Mutating a minibinder against a C-type lectin domain

A surface that mixes greasy side chains with exposed backbone poses a chemical problem: a binder must cover the nonpolar parts while replacing the water that polar groups give up. This site, built from strands, helices and loops, belongs to a C-type lectin domain-containing protein from Capitella teleta. All structures and binding outcomes here are computer predictions, not laboratory measurements.

Target sequence: MGGSCYLINHDKLTWEEARENCKDVDADLASITGTNDQSYITALVKSMTGSSSYWTGGNDLDQESGWKWSDGSPFAYFYWADGEPNDAGGEEWCIEVETGKDAKWNDHHCTEPRASICKKSGV

Starting 68-residue binder: QVLKEKEIKIPLDDLEDFNKFVSENPPSNMRLWLEIDIESGTVTVTIETPDEEDLDKFYRLVEPFALQ

Computed backbone of the complex, before any changes:
Amino acid sequence: MGGSCYLINHDKLTWEEARENCKDVDADLASITGTNDQSYITALVKSMTGSSSYWTGGNDLDQESGWKWSDGSPFAYFYWADGEPNDAGGEEWCIEVETGKDAKWNDHHCTEPRASICKKSGV
Amino acid sequence: QVLKEKEIKIPLDDLEDFNKFVSENPPSNMRLWLEIDIESGTVTVTIETPDEEDLDKFYRLVEPFALQ
Repeated sequence: MGGSCYLINHDKLTWEEARENCKDVDADLASITGTNDQSYITALVKSMTGSSSYWTGGNDLDQESGWKWSDGSPFAYFYWADGEPNDAGGEEWCIEVETGKDAKWNDHHCTEPRASICKKSGV
Repeated sequence: QVLKEKEIKIPLDDLEDFNKFVSENPPSNMRLWLEIDIESGTVTVTIETPDEEDLDKFYRLVEPFALQ
């Protein structure tokens, strides 16, 4: 009967600061491993005001290994917005979801401040 | 810091309205954990804060969203 619990951090933080914030409450930035995860994320941010972009755990910080989730979940599901990812390579990019695009994914510089989504296992 | 907690269950169909309300009336000094249960069509919101008075005030504001 395990489920996931989510916390929205509205403070705008860099990706690494946002991850640390999640770790401080025994969570990690949210992974999105399938359509169920995506549906939860979409519902969680729908009609939020104040922020339109939210960090997830998606990142390519290791630049040699491709995209991964910070919580170690398999990276095999994709929900990129049209035209994304659009990074030039060789830079550090992180994955955000955008409320105005039905929470589809966008790659963005990891040092830009964004709200964020923490996820932890339920019971 | 000892956190105080209250739970509220809301209909999943009302989550969008709840999100808008919270965004427009952001609570201070508290965390909201959300667990979505698709089978029952509900969201359990756990409100955590060290301040019981803040907890009671916020609970009264969101109580209209509650099931039962």

Initially, the binder's first helix lies along target residues Ala43 to Thr49, and its second strand pairs with the target's backbone at Tyr6. Every mutation is in the binder, and each mutant is made from and compared with the best design so far.

1. Problem: Would you expect p.Leu15Gln + p.Lys20Arg + p.Ser23Thr to help the binder engage the target? Solution: No, it is predicted to hinder engagement. Gln15 only grazes target Ala43, where leucine packed, and Arg20 stays as peripheral as lysine. Thr23 still meets target Thr49 but loses serine's hydrogen bond to that backbone and its contact with target Met48. Either loss could matter.

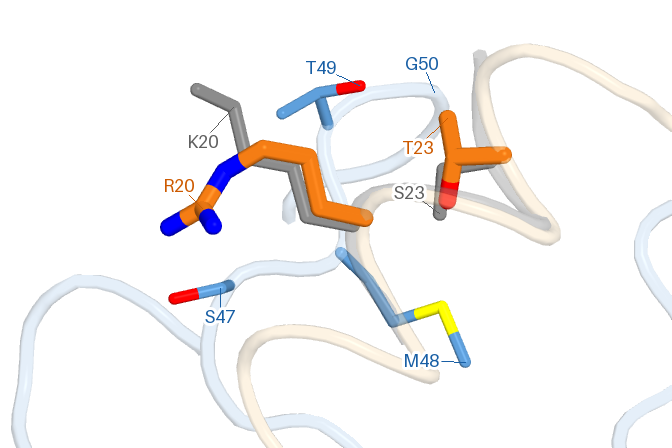
Binder p.Ser23Thr and p.Lys20Arg near target Ser47, Met48 and Thr49, with old side chains gray, new ones orange and target residues blue. The close-ups each come from a single predicted structure, whose polar contacts are dashed; some don't hold up in repeat predictions, and the text doesn't count them.

2. Problem: Say we engineer p.Ile36Val into the binder. Gain, loss or no real change? Solution: A predicted loss. On the second strand, isoleucine covers target Tyr40 and Leu44. Valine, one carbon smaller, reaches only Tyr40, probably leaving this nonpolar patch less well filled in this background.

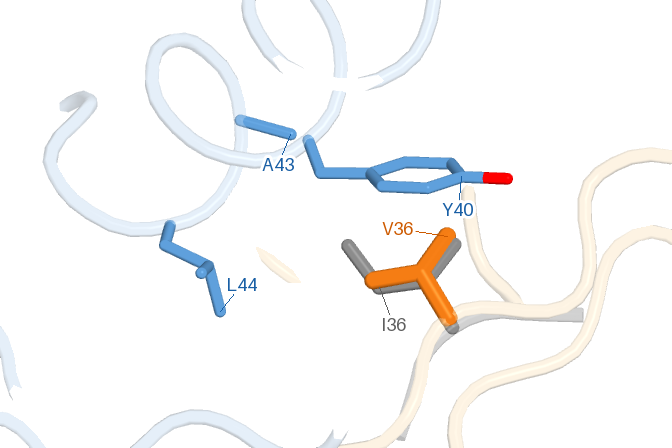
Binder p.Ile36Val with target Tyr40, Ala43 and Leu44.

3. Problem: Up, down or flat: binding after p.Asn19Val? Solution: Flat, as modelled. From the first helix, asparagine hydrogen-bonds to the backbone of target Ala43, Leu44 and Lys46. Valine cannot, but it keeps the contact with target Met48 and packs against Leu44. Nonpolar contact may offset the lost bonds. The starting design stays.

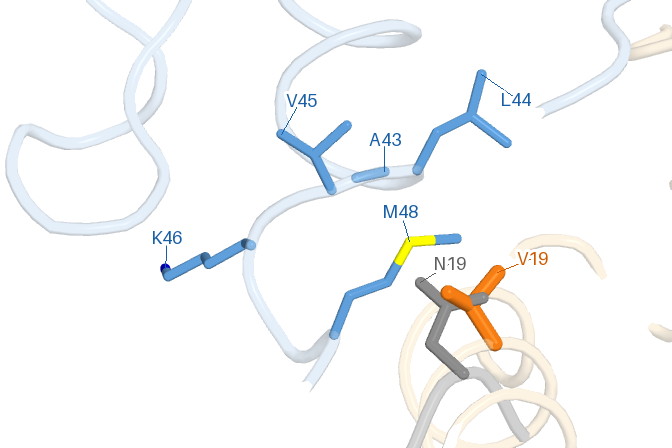
Binder p.Asn19Val with target Ala43, Leu44, Lys46 and Met48.

4. Problem: Good or bad for binding: p.Glu24Gln? Solution: Bad, by prediction. This helix glutamate merely brushes target Thr49, and the neutral glutamine makes no lasting contact. So small a difference in contacts does not explain the decline.

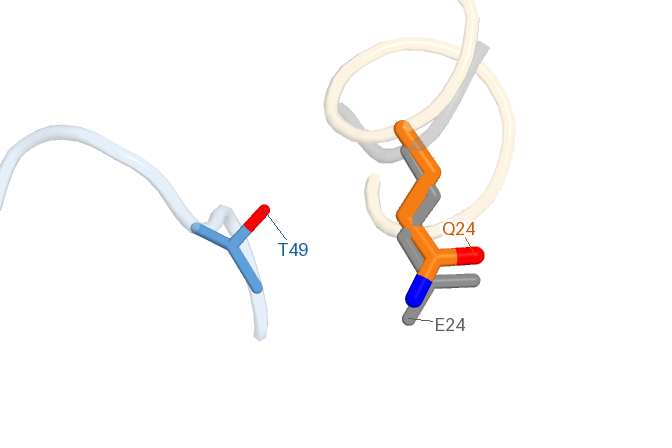
Binder p.Glu24Gln with target Thr49.

5. Problem: Is p.Asn19Asp worth pursuing? Solution: Yes, it is predicted to bind far better and is carried forward. Aspartate gives up asparagine's bonds to the end of the target helix, hydrogen-bonding instead to target His10 and the Thr49 backbone while still touching Met48. Binder Leu15 moves from target Ala43 to Ser47 and Met48, and binder Glu16 loses its salt bridge to target Lys46. A carboxylate accepts hydrogen bonds but cannot donate them, which plausibly favors this repositioning of the binder's helix.

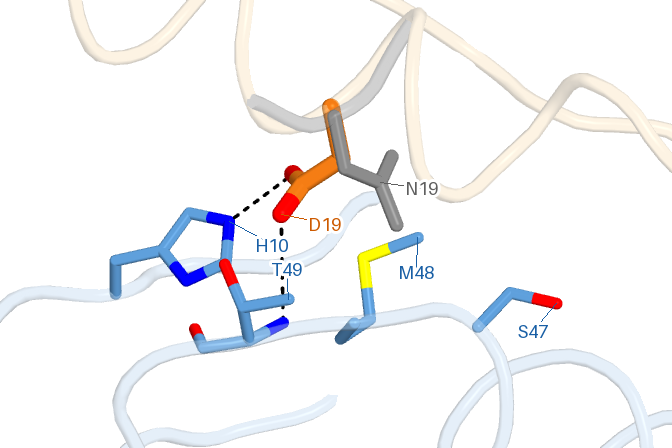
Binder p.Asn19Asp near target His10, Met48 and Thr49, with the old binder laid onto the new pose.

6. Problem: Will p.Glu16Tyr + p.Lys20Leu + p.Arg31Leu + p.Thr46Met bind worse, better or equally? Solution: About equally, in the model, so it is not kept. Tyr16 extends glutamate's contact with target Ser47 to Met48 and Thr49, and Leu20 meets target Thr49 as lysine did. Leu31 adds target Leu7 to Val25, while Met46 skims target Cys5. The extra packing brings no evident net benefit.

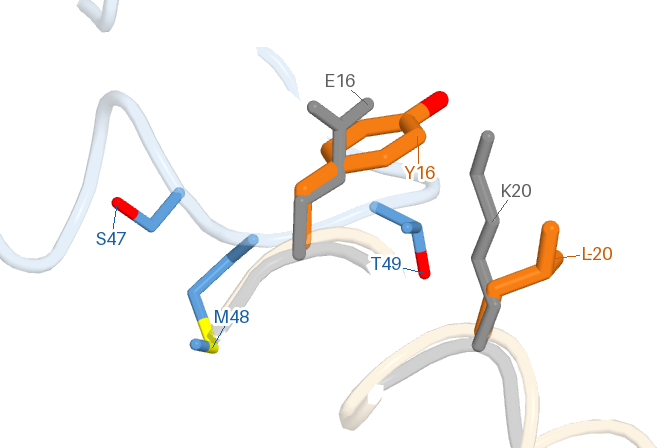
Binder p.Glu16Tyr and p.Lys20Leu with target Ser47, Met48 and Thr49.

7. Problem: Should p.Leu15Trp + p.Asp19Glu + p.Leu32Asn + p.Trp33Leu help engagement? Solution: No, predicted binding falls sharply. The binder cannot be placed reliably, so its new contacts are unknown. The mutant enlarges Leu15, lengthens the Asp19 side chain, makes position 32 polar and removes the ring that spanned target Cys5, Tyr6, Leu7, Val25, Ala27 and Lys120. No single change can be blamed.

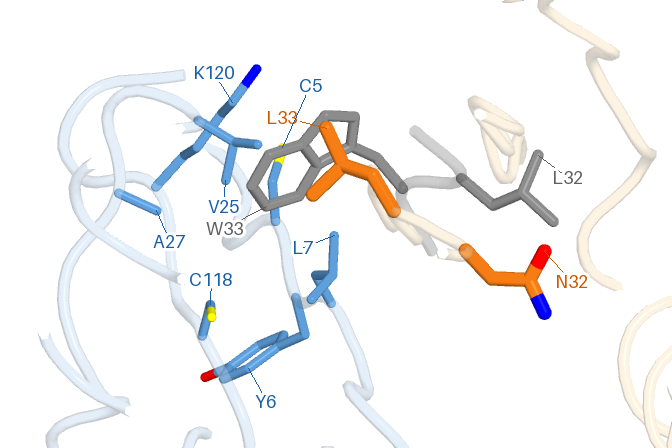
Binder p.Trp33Leu and p.Leu32Asn with target Cys5, Tyr6, Leu7, Val25 and Lys120.

8. Problem: Suppose we introduce p.Leu15Gln + p.Leu32Val + p.Glu35Gln. Gain, loss or no real change? Solution: A large computed loss. Gln15 abandons leucine's packing against target Ser47 and Met48, and binder Asp19 loses its bond to the target Thr49 backbone. Val32 remains marginal, and Gln35 keeps glutamate's contact with target Cys5. Polarity at position 15 is a plausible cause, though it is never tested alone.

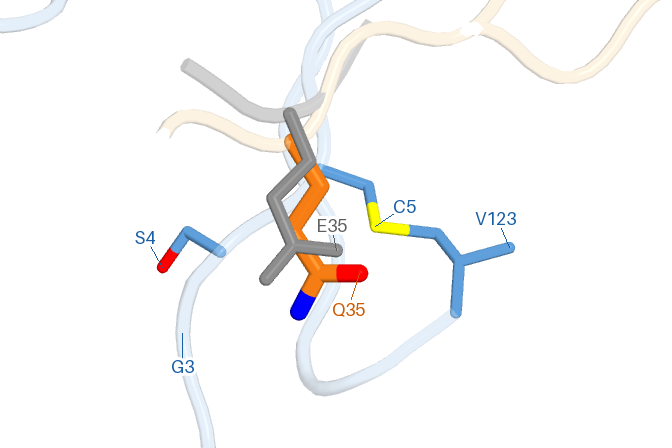
Binder p.Glu35Gln with target Gly3, Ser4, Cys5 and Val123.

9. Problem: Up, down or flat: binding after p.Leu32Ala? Solution: Down, as predicted by the model. Both side chains hardly reach target Tyr6 and Leu7, yet binder Lys20 loses contact with target Thr49. Direct contacts explain little; a bulky residue here may support the binder's own fold.

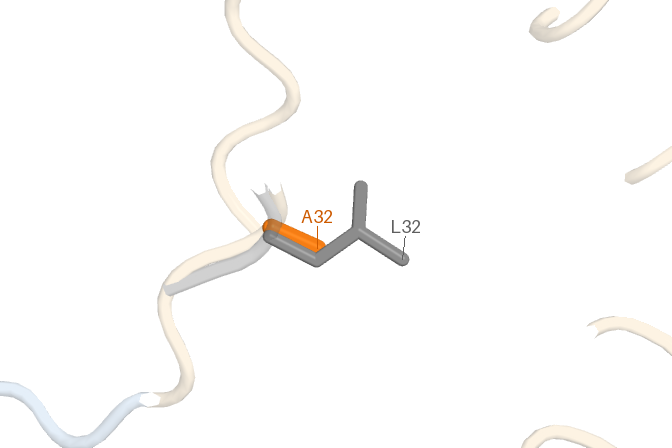
Binder p.Leu32Ala, with no target residue close enough to draw.

10. Problem: Good or bad for binding: p.Glu16Arg + p.Ser23Gln + p.Ile38Leu? Solution: Good, by prediction, and all three are carried forward. Where glutamate only packed against target Ser47, Arg16 also reaches Thr49 and hydrogen-bonds to the Lys46 and Met48 backbone. Ser23 had lost steady contact, but the longer Gln23 meets target His10 and bonds to the side chain and backbone of Thr49. In a binder loop, Leu38 adds target Ser39 to Tyr40. Long hydrogen-bond donors seem suited to the exposed backbone, although credit cannot be divided.

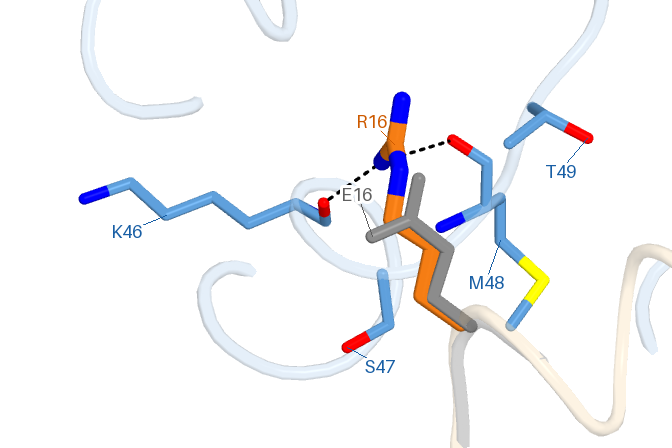
Binder p.Glu16Arg with target Lys46, Ser47, Met48 and Thr49.

11. Problem: Is p.Leu3Met + p.Leu32Ile + p.Leu34Phe + p.Ile36Val worth pursuing? Solution: Yes, it is expected to bind better and becomes the best design so far. Phe34 retains the backbone pairing with target Tyr6 and extends leucine's packing from target Leu44 to Ile8 and Met48. Met3 makes no steady contact, and Ile32 remains marginal. Val36 loses target Ala43 but holds Tyr40 and Leu44. Valine was unfavorable in mutant 2, so the larger neighboring ring or the shifted pose may compensate.

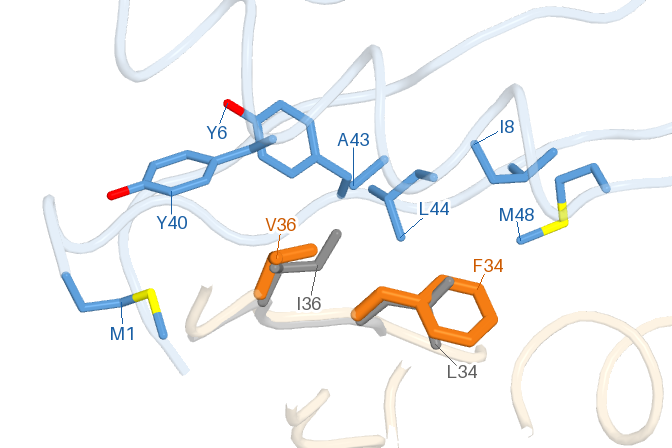
Binder p.Leu34Phe and p.Ile36Val with target Tyr6, Ile8, Tyr40, Leu44 and Met48.

12. Problem: Will p.Glu39Gly bind worse, better or equally? Solution: About equally, by prediction. Neither residue in this binder loop holds a contact with the target, which probably explains why removing the side chain matters little. Glu39 stays.

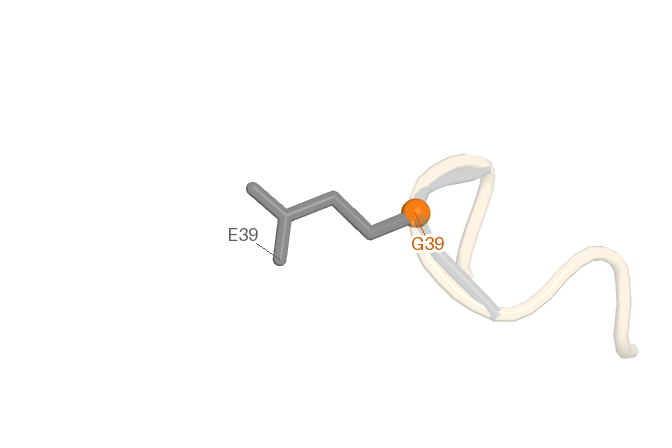
Binder p.Glu39Gly, with no target residue near enough to show.

13. Problem: Would you expect p.Arg16His + p.Asp19Ser + p.Val36Met to help engagement? Solution: No, modelled binding weakens. His16 lacks arginine's bond to the target Lys46 backbone, and Ser19 lacks aspartate's bonds to target His10 and Thr49. Met36 adds contact with target Ala43, but binder Leu12, Leu15 and Gln23 all lose some packing. The lost hydrogen bonds likely contribute.

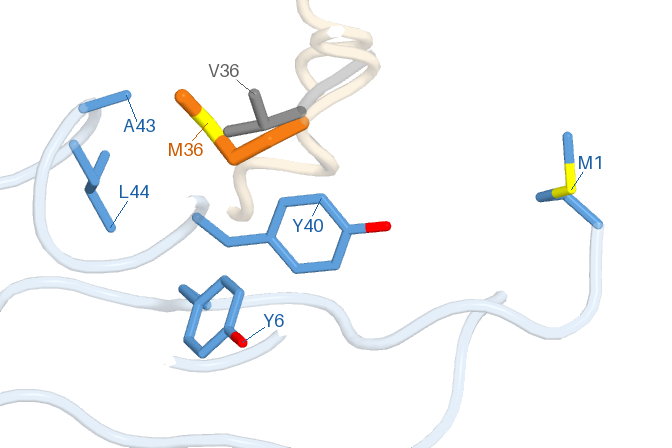
Binder p.Val36Met with target Tyr40, Ala43 and Leu44.

14. Problem: Say we make p.Arg31Leu alone. Gain, loss or no real change? Solution: No real change is predicted, and Arg31 stays. Leucine keeps the contact with target Val25 and trades a salt bridge to target Asp26 for packing on Leu7. The two may be of similar, modest value.

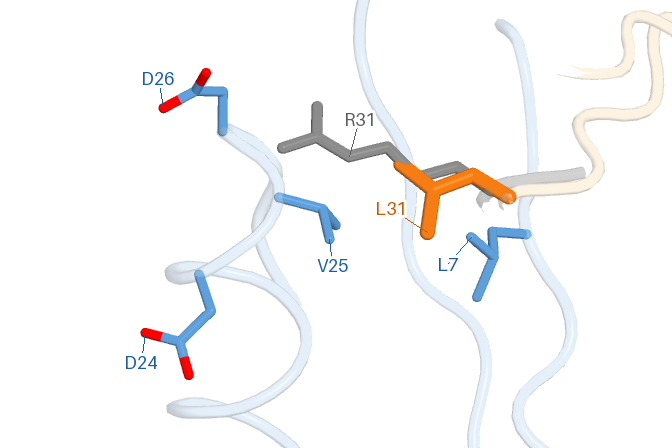
Binder p.Arg31Leu with target Leu7, Val25 and Asp26.

15. Problem: Up, down or flat: binding after p.Lys4Tyr + p.Asp13Lys + p.Phe58Met? Solution: Flat, as computed, so none is kept. These positions, in the binder's first strand and its two helices, have no steady target contact before or after.

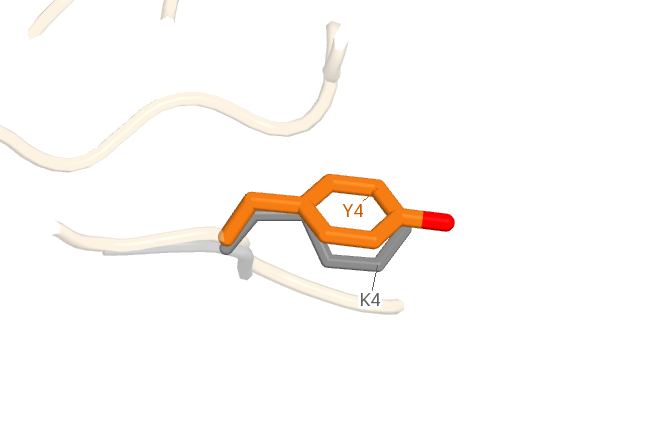
Binder p.Lys4Tyr, with no target residue in drawing range.

16. Problem: Good or bad for binding: p.Asp13Lys + p.Asn25His + p.Asp51Ser? Solution: Neither, by prediction, and the mutant is set aside. Neither the old nor the new helix and loop residues engage the target, and the binder's more positive charge has no apparent effect.

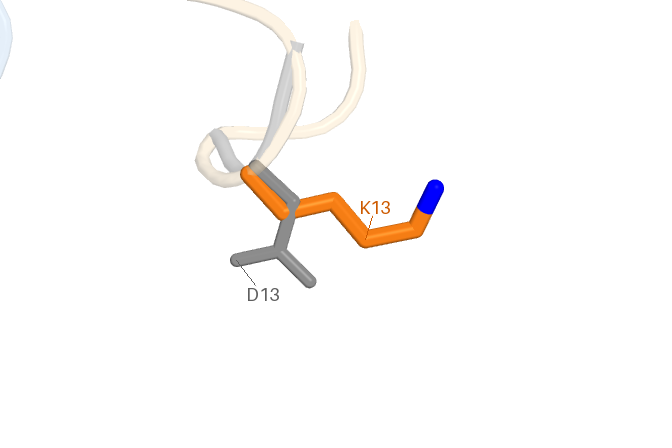
Binder p.Asp13Lys, with no target residue close enough to appear.

17. Problem: Is p.Lys20Tyr + p.Gln23Tyr + p.Glu35Lys + p.Val36Ser worth pursuing? Solution: No, it is predicted to bind worse. Tyr23 rests on target Thr49 and Gly50 without glutamine's hydrogen bonds, and the small, polar Ser36 loses target Leu44. Binder Phe34 also loses target Ile8. Lys35 gains a bond to the target Gly2 backbone, while Tyr20 stays peripheral. The losses apparently outweigh that new bond.

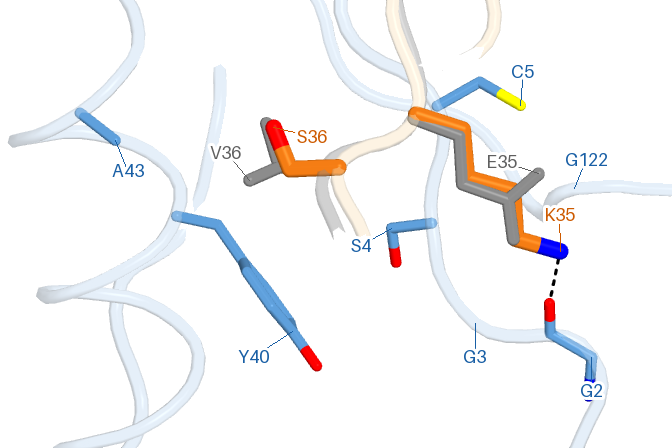
Binder p.Glu35Lys and p.Val36Ser with target Gly2, Gly3, Cys5 and Tyr40.

18. Problem: Will p.Gln23Met + p.Ile32Val + p.Trp33Tyr + p.Asp37Glu bind worse, better or equally? Solution: Far worse, in the model. Of tryptophan's broad footprint, Tyr33 retains only target Leu7 and Lys120. Met23 touches target His10 but loses the bonds to Thr49. Binder Glu48 loses its salt bridge to target Lys120, which now lies near the like-charged binder Arg31. Val32 stays marginal and Glu37 out of contact. The smaller ring is one likely contributor among several.

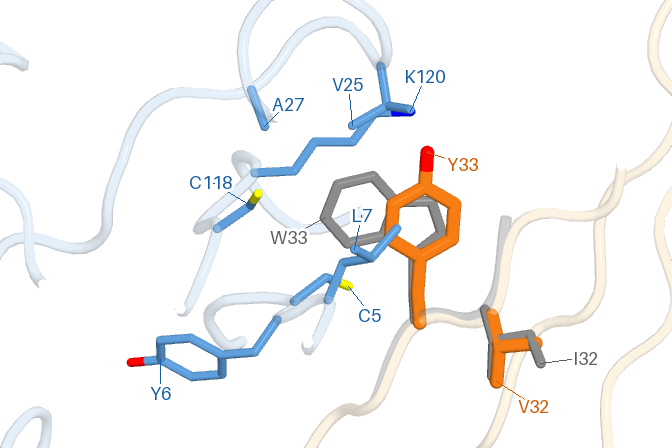
Binder p.Trp33Tyr and p.Ile32Val with target Cys5, Tyr6, Leu7, Val25 and Lys120.

19. Problem: Should p.Arg31Gly + p.Phe34Met + p.Asp37Leu help engagement? Solution: No, predicted engagement seems unaffected, so it is not adopted. Gly31 gives up target Val25 and Asp26, and position 37 still makes no steady contact. Met34 loses target Met48 but preserves the Tyr6 pairing and the packing on Ile8 and Leu44, suggesting that an aromatic ring is not essential there.

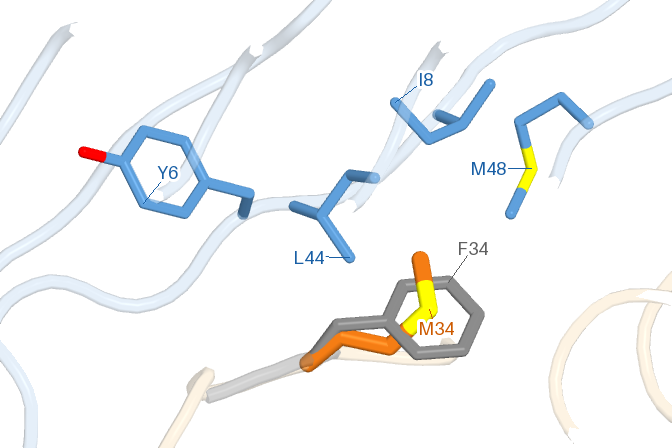
Binder p.Phe34Met with target Tyr6, Ile8, Leu44 and Met48.

The overall best is mutant 11, which also inherits the mutations of mutants 5 and 10. Its interface is modelled with confidence, and it is predicted to bind far better than the starting design.

Final sequence: QVMKEKEIKIPLDDLRDFDKFVQENPPSNMRIWFEVDLESGTVTVTIETPDEEDLDKFYRLVEPFALQ

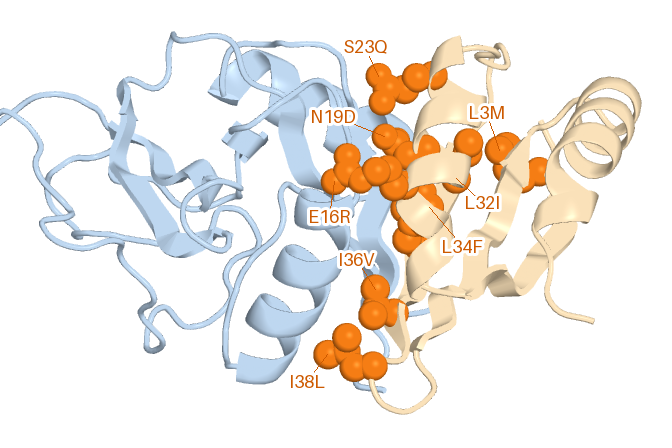
The final complex, with the target pale blue, the binder pale orange and side chains that differ from the start as orange spheres.

What does this target want? Along the binder's helix, the predictions favor polar groups that reach the target's His10 and its Lys46 to Thr49 stretch. Asp19 has the clearest support, having been tested alone; Arg16 and Gln23 are supported as part of a group. Beside them, nonpolar Leu15 covers target Leu44, Ser47 and Met48.

Along the binder's strand, the predictions favor backbone pairing with target Tyr6, tryptophan at 33 across the patch around target Leu7 and Val25, and a large nonpolar residue such as phenylalanine or methionine at 34. Nonpolar residues at 36 and 38 cover target Tyr40, and leucine or isoleucine suits 32, perhaps for the fold's sake. Position 31 is tolerant.

The predictions argue against shrinking position 32 or neutralizing Glu24. With less certainty, because these changes came in combinations, they also disfavor replacing Trp33, putting polar residues at 15 or 36, and giving up the hydrogen bonds of Asp19 and Gln23.